Side-chain recognition between a helical minibinder and a MarR family regulator

The target was a MarR family winged helix-turn-helix transcriptional regulator from unclassified Sorangiineae, possibly a single domain of that protein.

Target sequence: MSKDVKHPRKDLVAAVAASWKERFPEWDVSGLTLSMRLGHIAREQLARYEEMMERYGLGPSGFPALAIVASAGEGGLTPSQLMDQMNCPSGTVTHRLNLMERAGLIRREVDASDRRSLRIHITAFGLERLHACADEYFTLVREPFAKLTRAEREMLDSLLRKAGGGLLASDGRSRKG

Starting design: MTKTERRVERLEKKVAKQYKRVARLTAKLQRMVKEGADPDDILILAIIVRFLADVLFDFQFQLGQAEAQLALERAAQ

Here is the predicted structure of the unmutated complex.
């Protein structure tokens, strides 16, 4: 296998932009290059997250589900409460709970207030796995930005907030009409 | 009420509920940071807030779509 895809020092986004600029010299290609870079980072992070989830046996959305169970503390929570917090269908919640229980991450106990239902609790093994997964996730989200200085990361965040403000705003109602 | 009007009302309730949940947990996260809570607990809560905020953004997007559809239906009357 070649050690790269032709030119390891040459930025593929830059190569595409150069080709377009040569063909269409009057066009401002900065929107294209920025979109390609953002898309690449997002896709790479998602792929790594999915690989991580498979190694932990959690599946899609399993990590947040386990975190929510842990945050409920000693009292645990019901499947209905988990469904509400995850805002997902009961069949999806049931499947996810079965996977986590088979993996030993959670246990179910009869609810003292309603003997027909079960409360969900994280196990000691589940908590250990959650912390290990959280530590790895923290590393994963920092890696793309590790070569940036603090000031550069703060500037990038500011610029992304400004660009994102041109879409539907955080309250969802800034663009009526 | 029309089908679209019911969808808008349902989404408005979901947005309001999810917004309150995210806001409450964000405030808890800020307090934990200020009080020097265990870094692992802070990280776990930050991940939860991040995930729930994504759900909020999805509801806001769906609400915007439903509101646009309703406006089109009313303009056609």
């Amino acid at each position: 296998m070649s050690k790269d895809v032709k030119h390891p020092r040459k930025d593929l986004v830059a190569a595409v932009a150069a080709s377009w600029k040569e063909r269409f010299p009057e066009w401002d290609v900065s929107g294209l290059t920025l979109s390609m870079r953002l898309g690449h980072i997002a896709r790479e992070q998602l792929a790594r997250y999915e690989e991580m989830m498979e190694r932990y046996g959690l599946g899609p959305s399993g990590f947040p589900a386990l975190a929510i169970v842990a945050s409920a503390g000693e009292g645990g929570l019901t499947p209905s409460q988990l469904m509400d917090q995850m805002n997902c269908p009961s069949g999806t919640v049931t499947h996810r709970l079965n996977l986590m229980e088979r993996a030993g991450l959670i246990r179910r106990e009869v609810d003292a207030s309603d003997r027909r239902s079960l409360r969900i609790h994280i196990t000691a093994f589940g908590l250990e796995r959650l912390h290990a997964c959280a530590d790895e996730y923290f590393t994963l989200v920092r890696e793309p930005f590790a070569k940036l200085t603090r000031a550069e990361r703060e500037m990038l965040d500011s610029l992304l907030r400004k660009a994102g403000g041109g879409l539907l705003a955080s309250d969802g109602r800034s663009r009526k009409g | 009420m029309t089908k679209t009007e019911r969808r808008v009302e349902r989404l408005e309730k979901k947005v309001a509920k999810q917004y309150k949940r995210v806001a409450r947990l964000t405030a808890k996260l800020q307090r934990m940071v200020k009080e020097g809570a265990d870094p692992d607990d802070i990280l776990i809560l930050a991940i939860i807030v991040r995930f729930l905020a994504d759900v909020l953004f999805d509801f806001q997007f769906q609400l915007g779509q439903a509101e646009a559809q309703l406006a089109l239906e009313r303009a056609a009357q």

The 77-residue binder rested mainly on its second helix. Its L43, I44, I47, I48 and F51 covered a largely nonpolar helical surface that included target F63, P64, A67, I68, Y137 and F138. At the edges, binder D40 lay near target D135 and binder F59 touched target N87. From the first helix, K17 and R21 formed salt bridges with target D84. All structures and binding effects described here were computed, and however reasonable they seem, none was measured.

1. The first candidate combined R50->Y and F51->I in the second helix and was predicted to bind about as well as the starting design. R50 had only grazed target Y137, whereas tyrosine packed against it and formed a hydrogen bond. Isoleucine kept the contact of F51 with target P64 and added F63. These extra contacts brought no evident advantage, and the starting design remained the current lead.

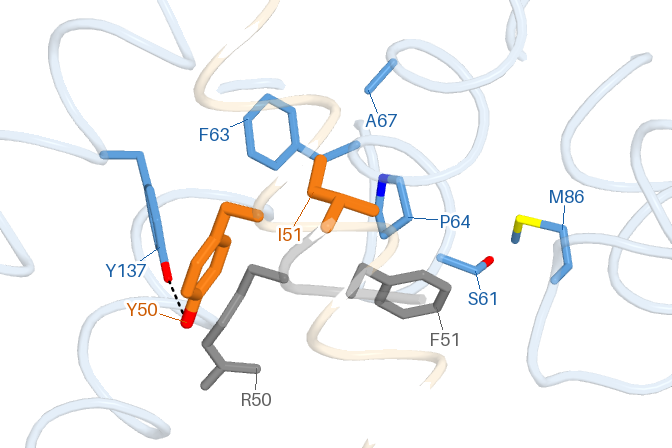
R50->Y and F51->I beside target F63, P64 and Y137, with old side chains in gray, new ones in orange and target residues in blue. Here and below, any dashes link polar atoms that lie close in one sampled model; some don't hold up in repeat predictions, and the text doesn't count them.

2. L43->K, in the second helix, was predicted to boost binding greatly. Leucine had packed against target F138. Lysine kept that contact and added a salt bridge to target D135, while binder I47 also reached F138. Lysine carries its charge at the end of a hydrocarbon chain, which probably let it serve both an aromatic ring and a neighboring carboxylate. This candidate became the current lead.

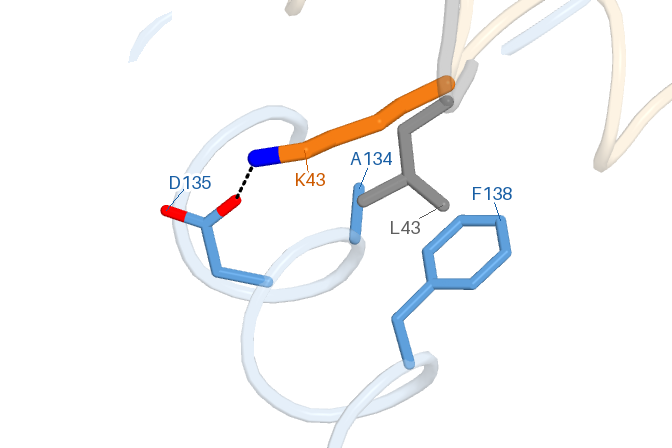
L43->K with target A134, D135 and F138.

3. With R21->K in the first helix and K43->L in the second, the next candidate was predicted to bind worse. K21 preserved the arginine's hydrogen bond to the backbone of target D84 but not its salt bridge. L43 packed on target A134 and F138 but could not pair with D135. Each replacement removed an ionic interaction, so this comparison could not divide the cost between them. Neither was kept.

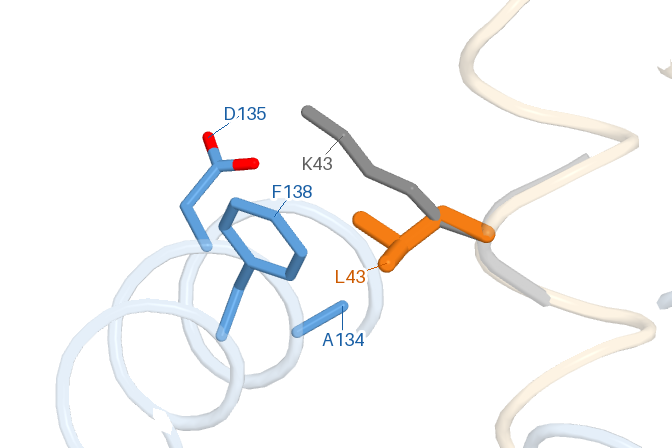
K43->L with target A134, D135 and F138.

4. Pairing R21->K with D40->Y, in the second helix, gave a candidate predicted to bind better. Position 21 again kept only its backbone hydrogen bond to target D84. D40 had touched target H131 while holding a negative charge near target D135; tyrosine packed on both and hydrogen-bonded to D135. Binder F51 also traded target Y49 and F63 for M86. Exchanging repulsion for a hydrogen bond was a plausible source of the gain, although D40->Y was not tested alone. Both replacements entered the current lead.

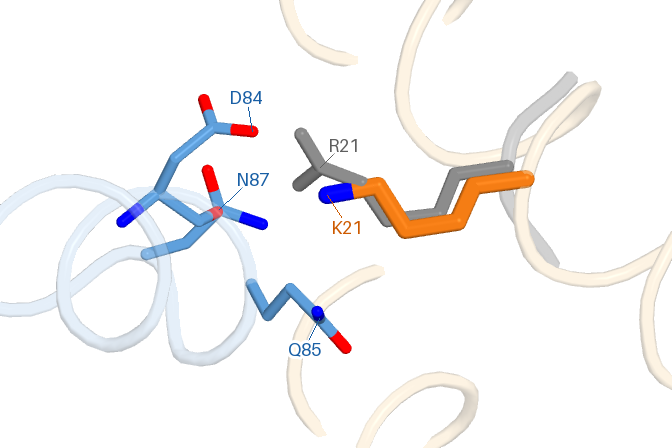
R21->K with target D84, Q85 and N87.

5. L25->K in the first helix and F51->H in the second left predicted binding essentially unchanged. L25 had no lasting contact, and lysine merely brushed target Q85. Histidine lay against target P64 and M86, as phenylalanine had, and added a hydrogen bond to the M86 backbone. A more polar ring thus seemed acceptable here, but the pair was not adopted.

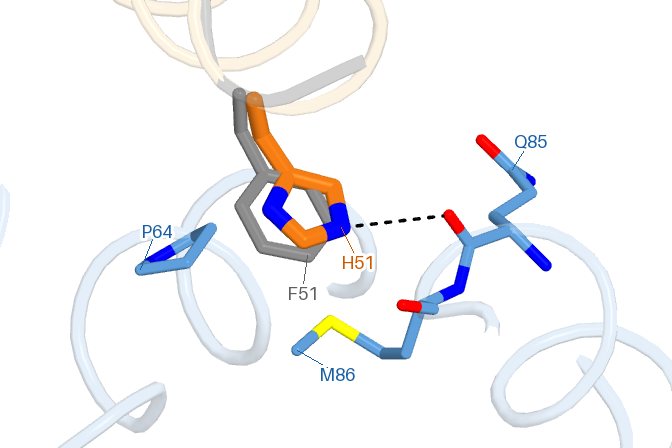
F51->H with target P64, Q85 and M86.

6. The candidate bearing F57->Y in the second helix was predicted to bind much like the current lead. Phenylalanine had packed against L168 in a target loop, while tyrosine found no stable partner. A salt bridge from binder E67 to target R173 also disappeared. These loop contacts apparently contributed little, and F57 stayed.

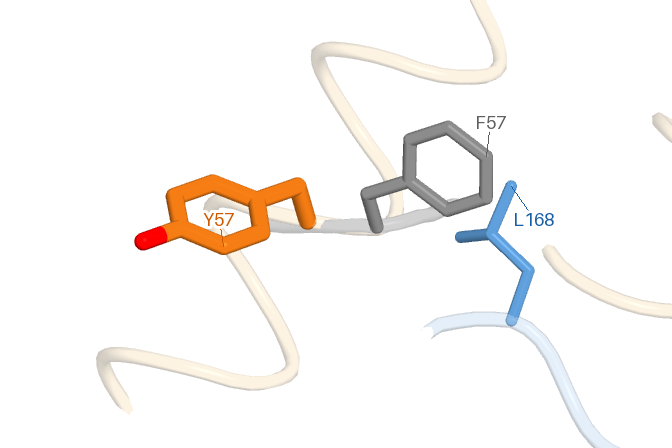
F57->Y with target L168.

7. K21->Y in the first helix, together with I47->V in the second, made no appreciable difference to predicted binding. Tyrosine exchanged the backbone hydrogen bond with target D84 for packing and a hydrogen bond with Q85. The smaller valine lost target A134 but still met F63, Y137 and F138, perhaps preserving the essential nonpolar fit. The current lead was retained.

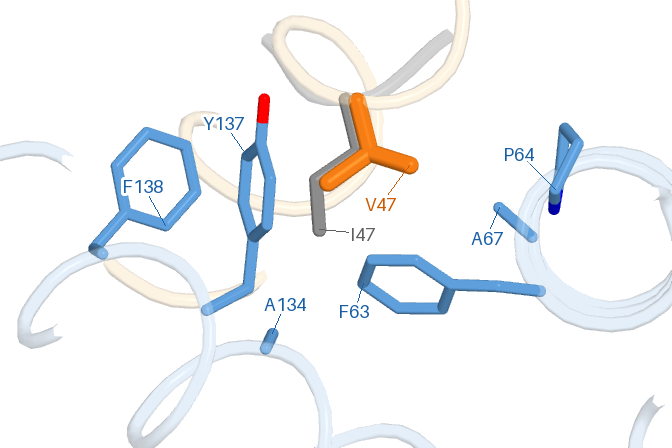
I47->V among target F63, A134, Y137 and F138.

8. Y19->H, in the first helix, was predicted neither to boost nor to diminish binding. Tyrosine had rested on target D171, but histidine made no persistent contact, and binder E67 again lost target R173. This suggested that the region near the target's C-terminus offered little anchorage. The replacement was set aside.

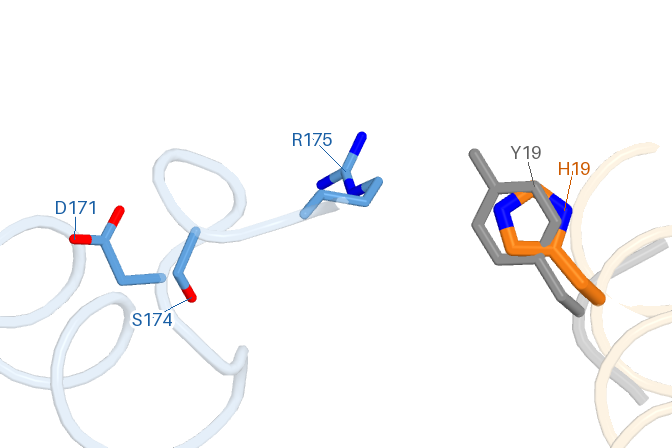
Y19->H near target D171, S174 and R175.

9. After L52->S in the second helix, predicted binding stayed about level. Leucine had only skimmed target Q85, and the short serine had no regular partner. Neighboring binder F51 moved from target M86 to Y49 and F63. The leucine's bulk seemed dispensable, but serine offered no gain and was not kept.

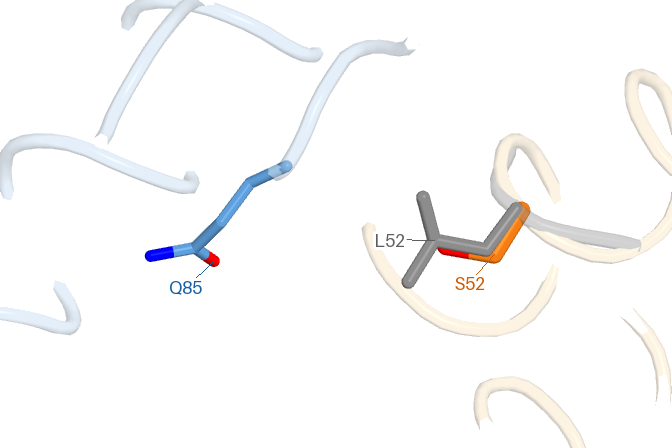
L52->S with target Q85.

10. A candidate with F57->W and G64->W, both in the second helix, was predicted to bind no better or worse than the current lead. W57 lost the phenylalanine's contact with target L168. W64 just reached target K176, where glycine had touched nothing consistently. Neither large ring found a surface to bury itself against, and both were dropped.

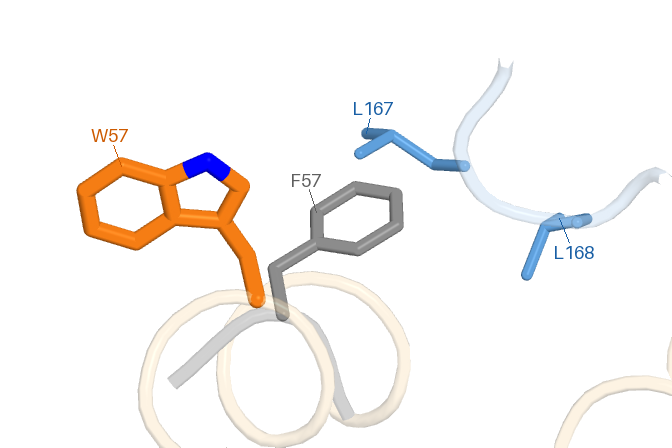
F57->W near target L167 and L168.

11. K43->V with I47->M, both in the second helix, was predicted to diminish binding sharply. Valine gave up the salt bridge to target D135 and the packing on F138, touching A134 and Y137 instead. Methionine retained only Y137 from the isoleucine's site among target F63, A134, Y137 and F138. The binder shifted on the target, and its V55 lost target N87. Disturbing the charge pair and the nonpolar fit together probably unseated the helix, though their shares were unresolved. The candidate was discarded.

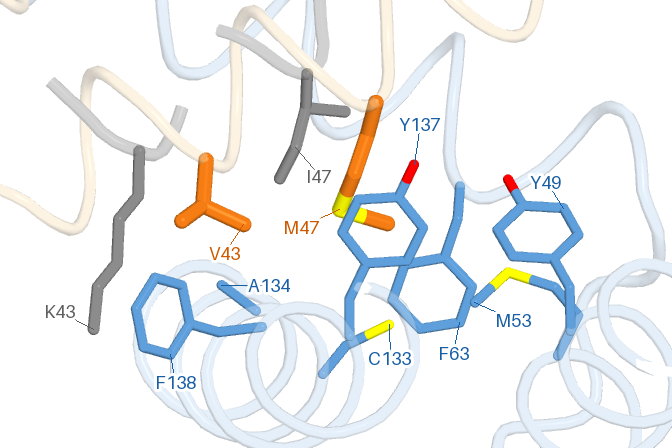
K43->V and I47->M with target F63, A134, Y137 and F138.

12. Predicted binding held steady with K21->A in the first helix and A46->I in the second. Alanine surrendered the lysine's hydrogen bond to the target D84 backbone, while isoleucine packed on target F138, which A46 had scarcely reached. Binder V55 lost target N87. The effects may have cancelled or may all have been small, and the current lead stood.

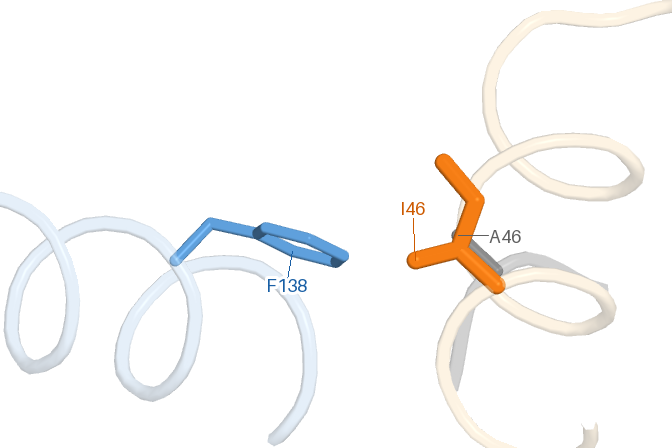
A46->I with target F138.

13. E12->F, early in the first helix, gave a candidate predicted to bind about equally well. Neither side chain engaged the target steadily, so the ring had no evident partner. Binder E67 lost its salt bridge to target R173, again without apparent cost. The replacement was not carried forward.

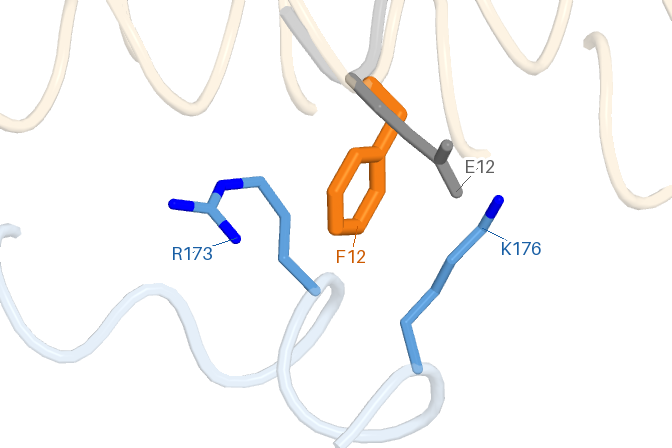
E12->F near target R173 and K176.

14. The first-helix replacements E12->D and Y19->E had little effect on predicted binding. E12 had lacked a steady contact, and Y19 had packed on target D171. Both new carboxylates came to the fringe of target R175 without forming a salt bridge. Merely approaching an opposite charge seemed insufficient, and the current lead was unchanged.

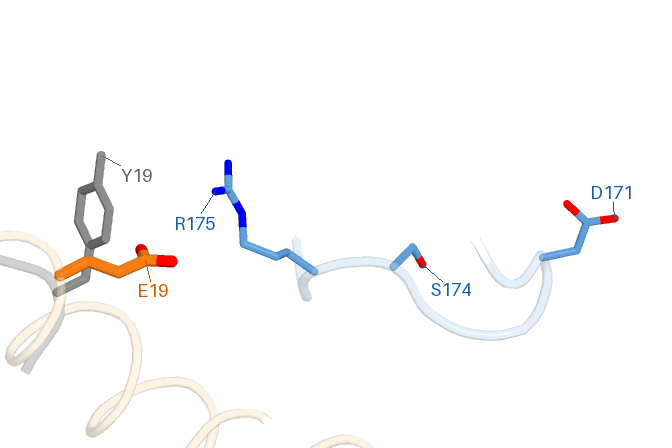
Y19->E near target D171, S174 and R175.

15. K43->L, made alone in the second helix, was predicted to diminish binding. Leucine maintained the packing on target F138 but lost the salt bridge to D135. This isolated reversal supported the inference that the lysine's charge supplied something nonpolar contact could not. K43 was kept.

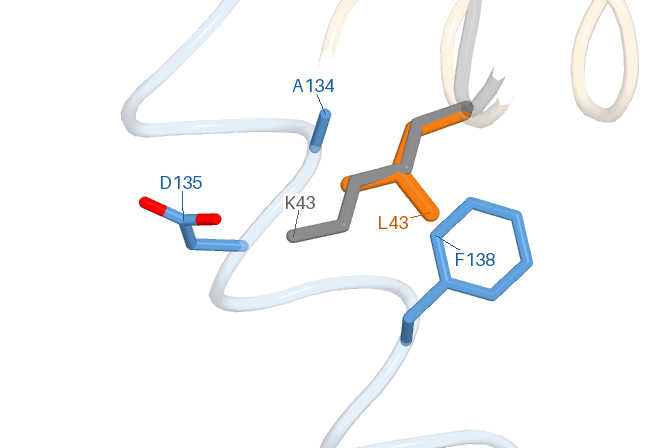
K43->L beside target D135 and F138.

16. K21->R in the first helix and L52->Q in the second were together predicted to boost binding. Arginine kept the backbone hydrogen bond to target D84 and restored the salt bridge. Glutamine hydrogen-bonded to the backbone of target Q85, which leucine had hardly touched. Both long polar side chains appeared suited to this exposed stretch, though neither could be credited separately. The candidate became the current lead.

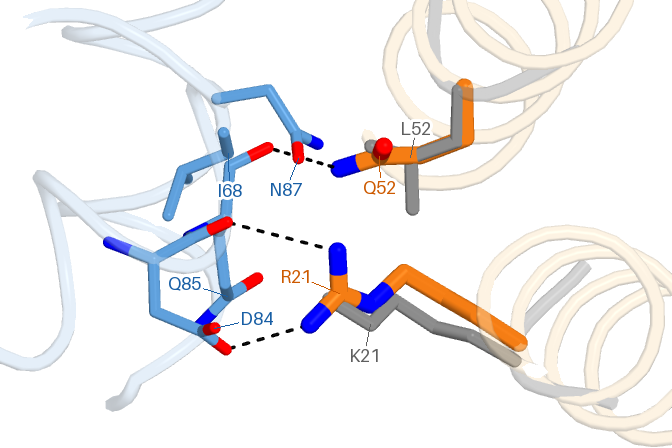
K21->R and L52->Q with target I68, D84, Q85 and N87.

17. The candidate carrying R21->Y in the first helix and F59->N in the second was predicted to bind worse. Tyrosine replaced the arginine's interactions with target D84 by a hydrogen bond to Q85. Asparagine only grazed target N87, where phenylalanine had packed. Binder K17 also lost D84, and binder Q18 lost its hydrogen bond to N87. Since Y21 had been tolerated in candidate 7, the decline may have reflected this wider loosening. Neither replacement was adopted.

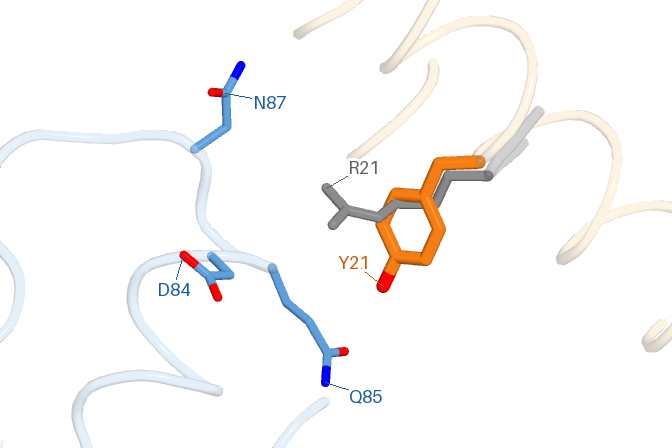
R21->Y with target D84, Q85 and N87.

The best design was candidate 16, which differed from the start by D40->Y, L43->K and L52->Q, with R21 restored. It was predicted to bind far better than the starting design, and its interface was modelled with confidence.

Final design: MTKTERRVERLEKKVAKQYKRVARLTAKLQRMVKEGADPYDIKILAIIVRFQADVLFDFQFQLGQAEAQLALERAAQ

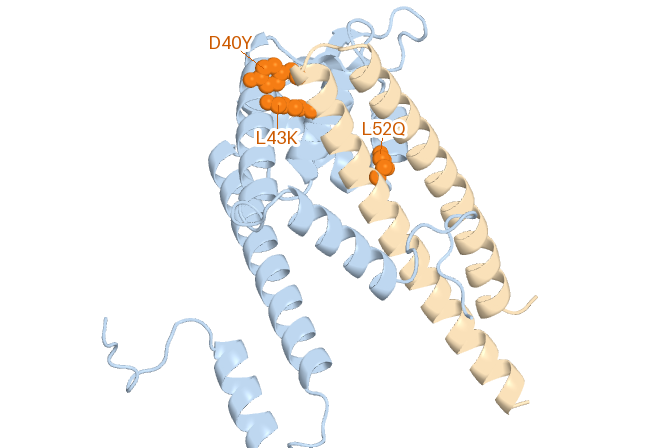
The final complex, with the target in pale blue, the binder in pale orange and side chains that differ from the start as orange spheres.

The predictions favored a nonpolar face on the binder's second helix, bordered by well-placed polar groups. Binder I44, I47, I48 and F51 covered the target surface around F63, P64, A67, I68 and Y137. Branched aliphatic side chains suited position 47, while position 51 accepted varied shapes in combined replacements. The clearest preference was for lysine at binder position 43, spanning target F138 and D135. Favored combinations also placed tyrosine at 40 against target H131 and D135, arginine at 21 beside target D84, and glutamine at 52 against the target Q85 backbone.

The predictions argued against a purely nonpolar residue at binder position 43, especially valine combined with methionine at 47. They gave more tentative reasons to avoid an acid at 40, or the joint loss of binder R21 and F59. Replacements at binder positions 12, 19, 57 and 64, facing the target's C-terminal region, offered no predicted gain.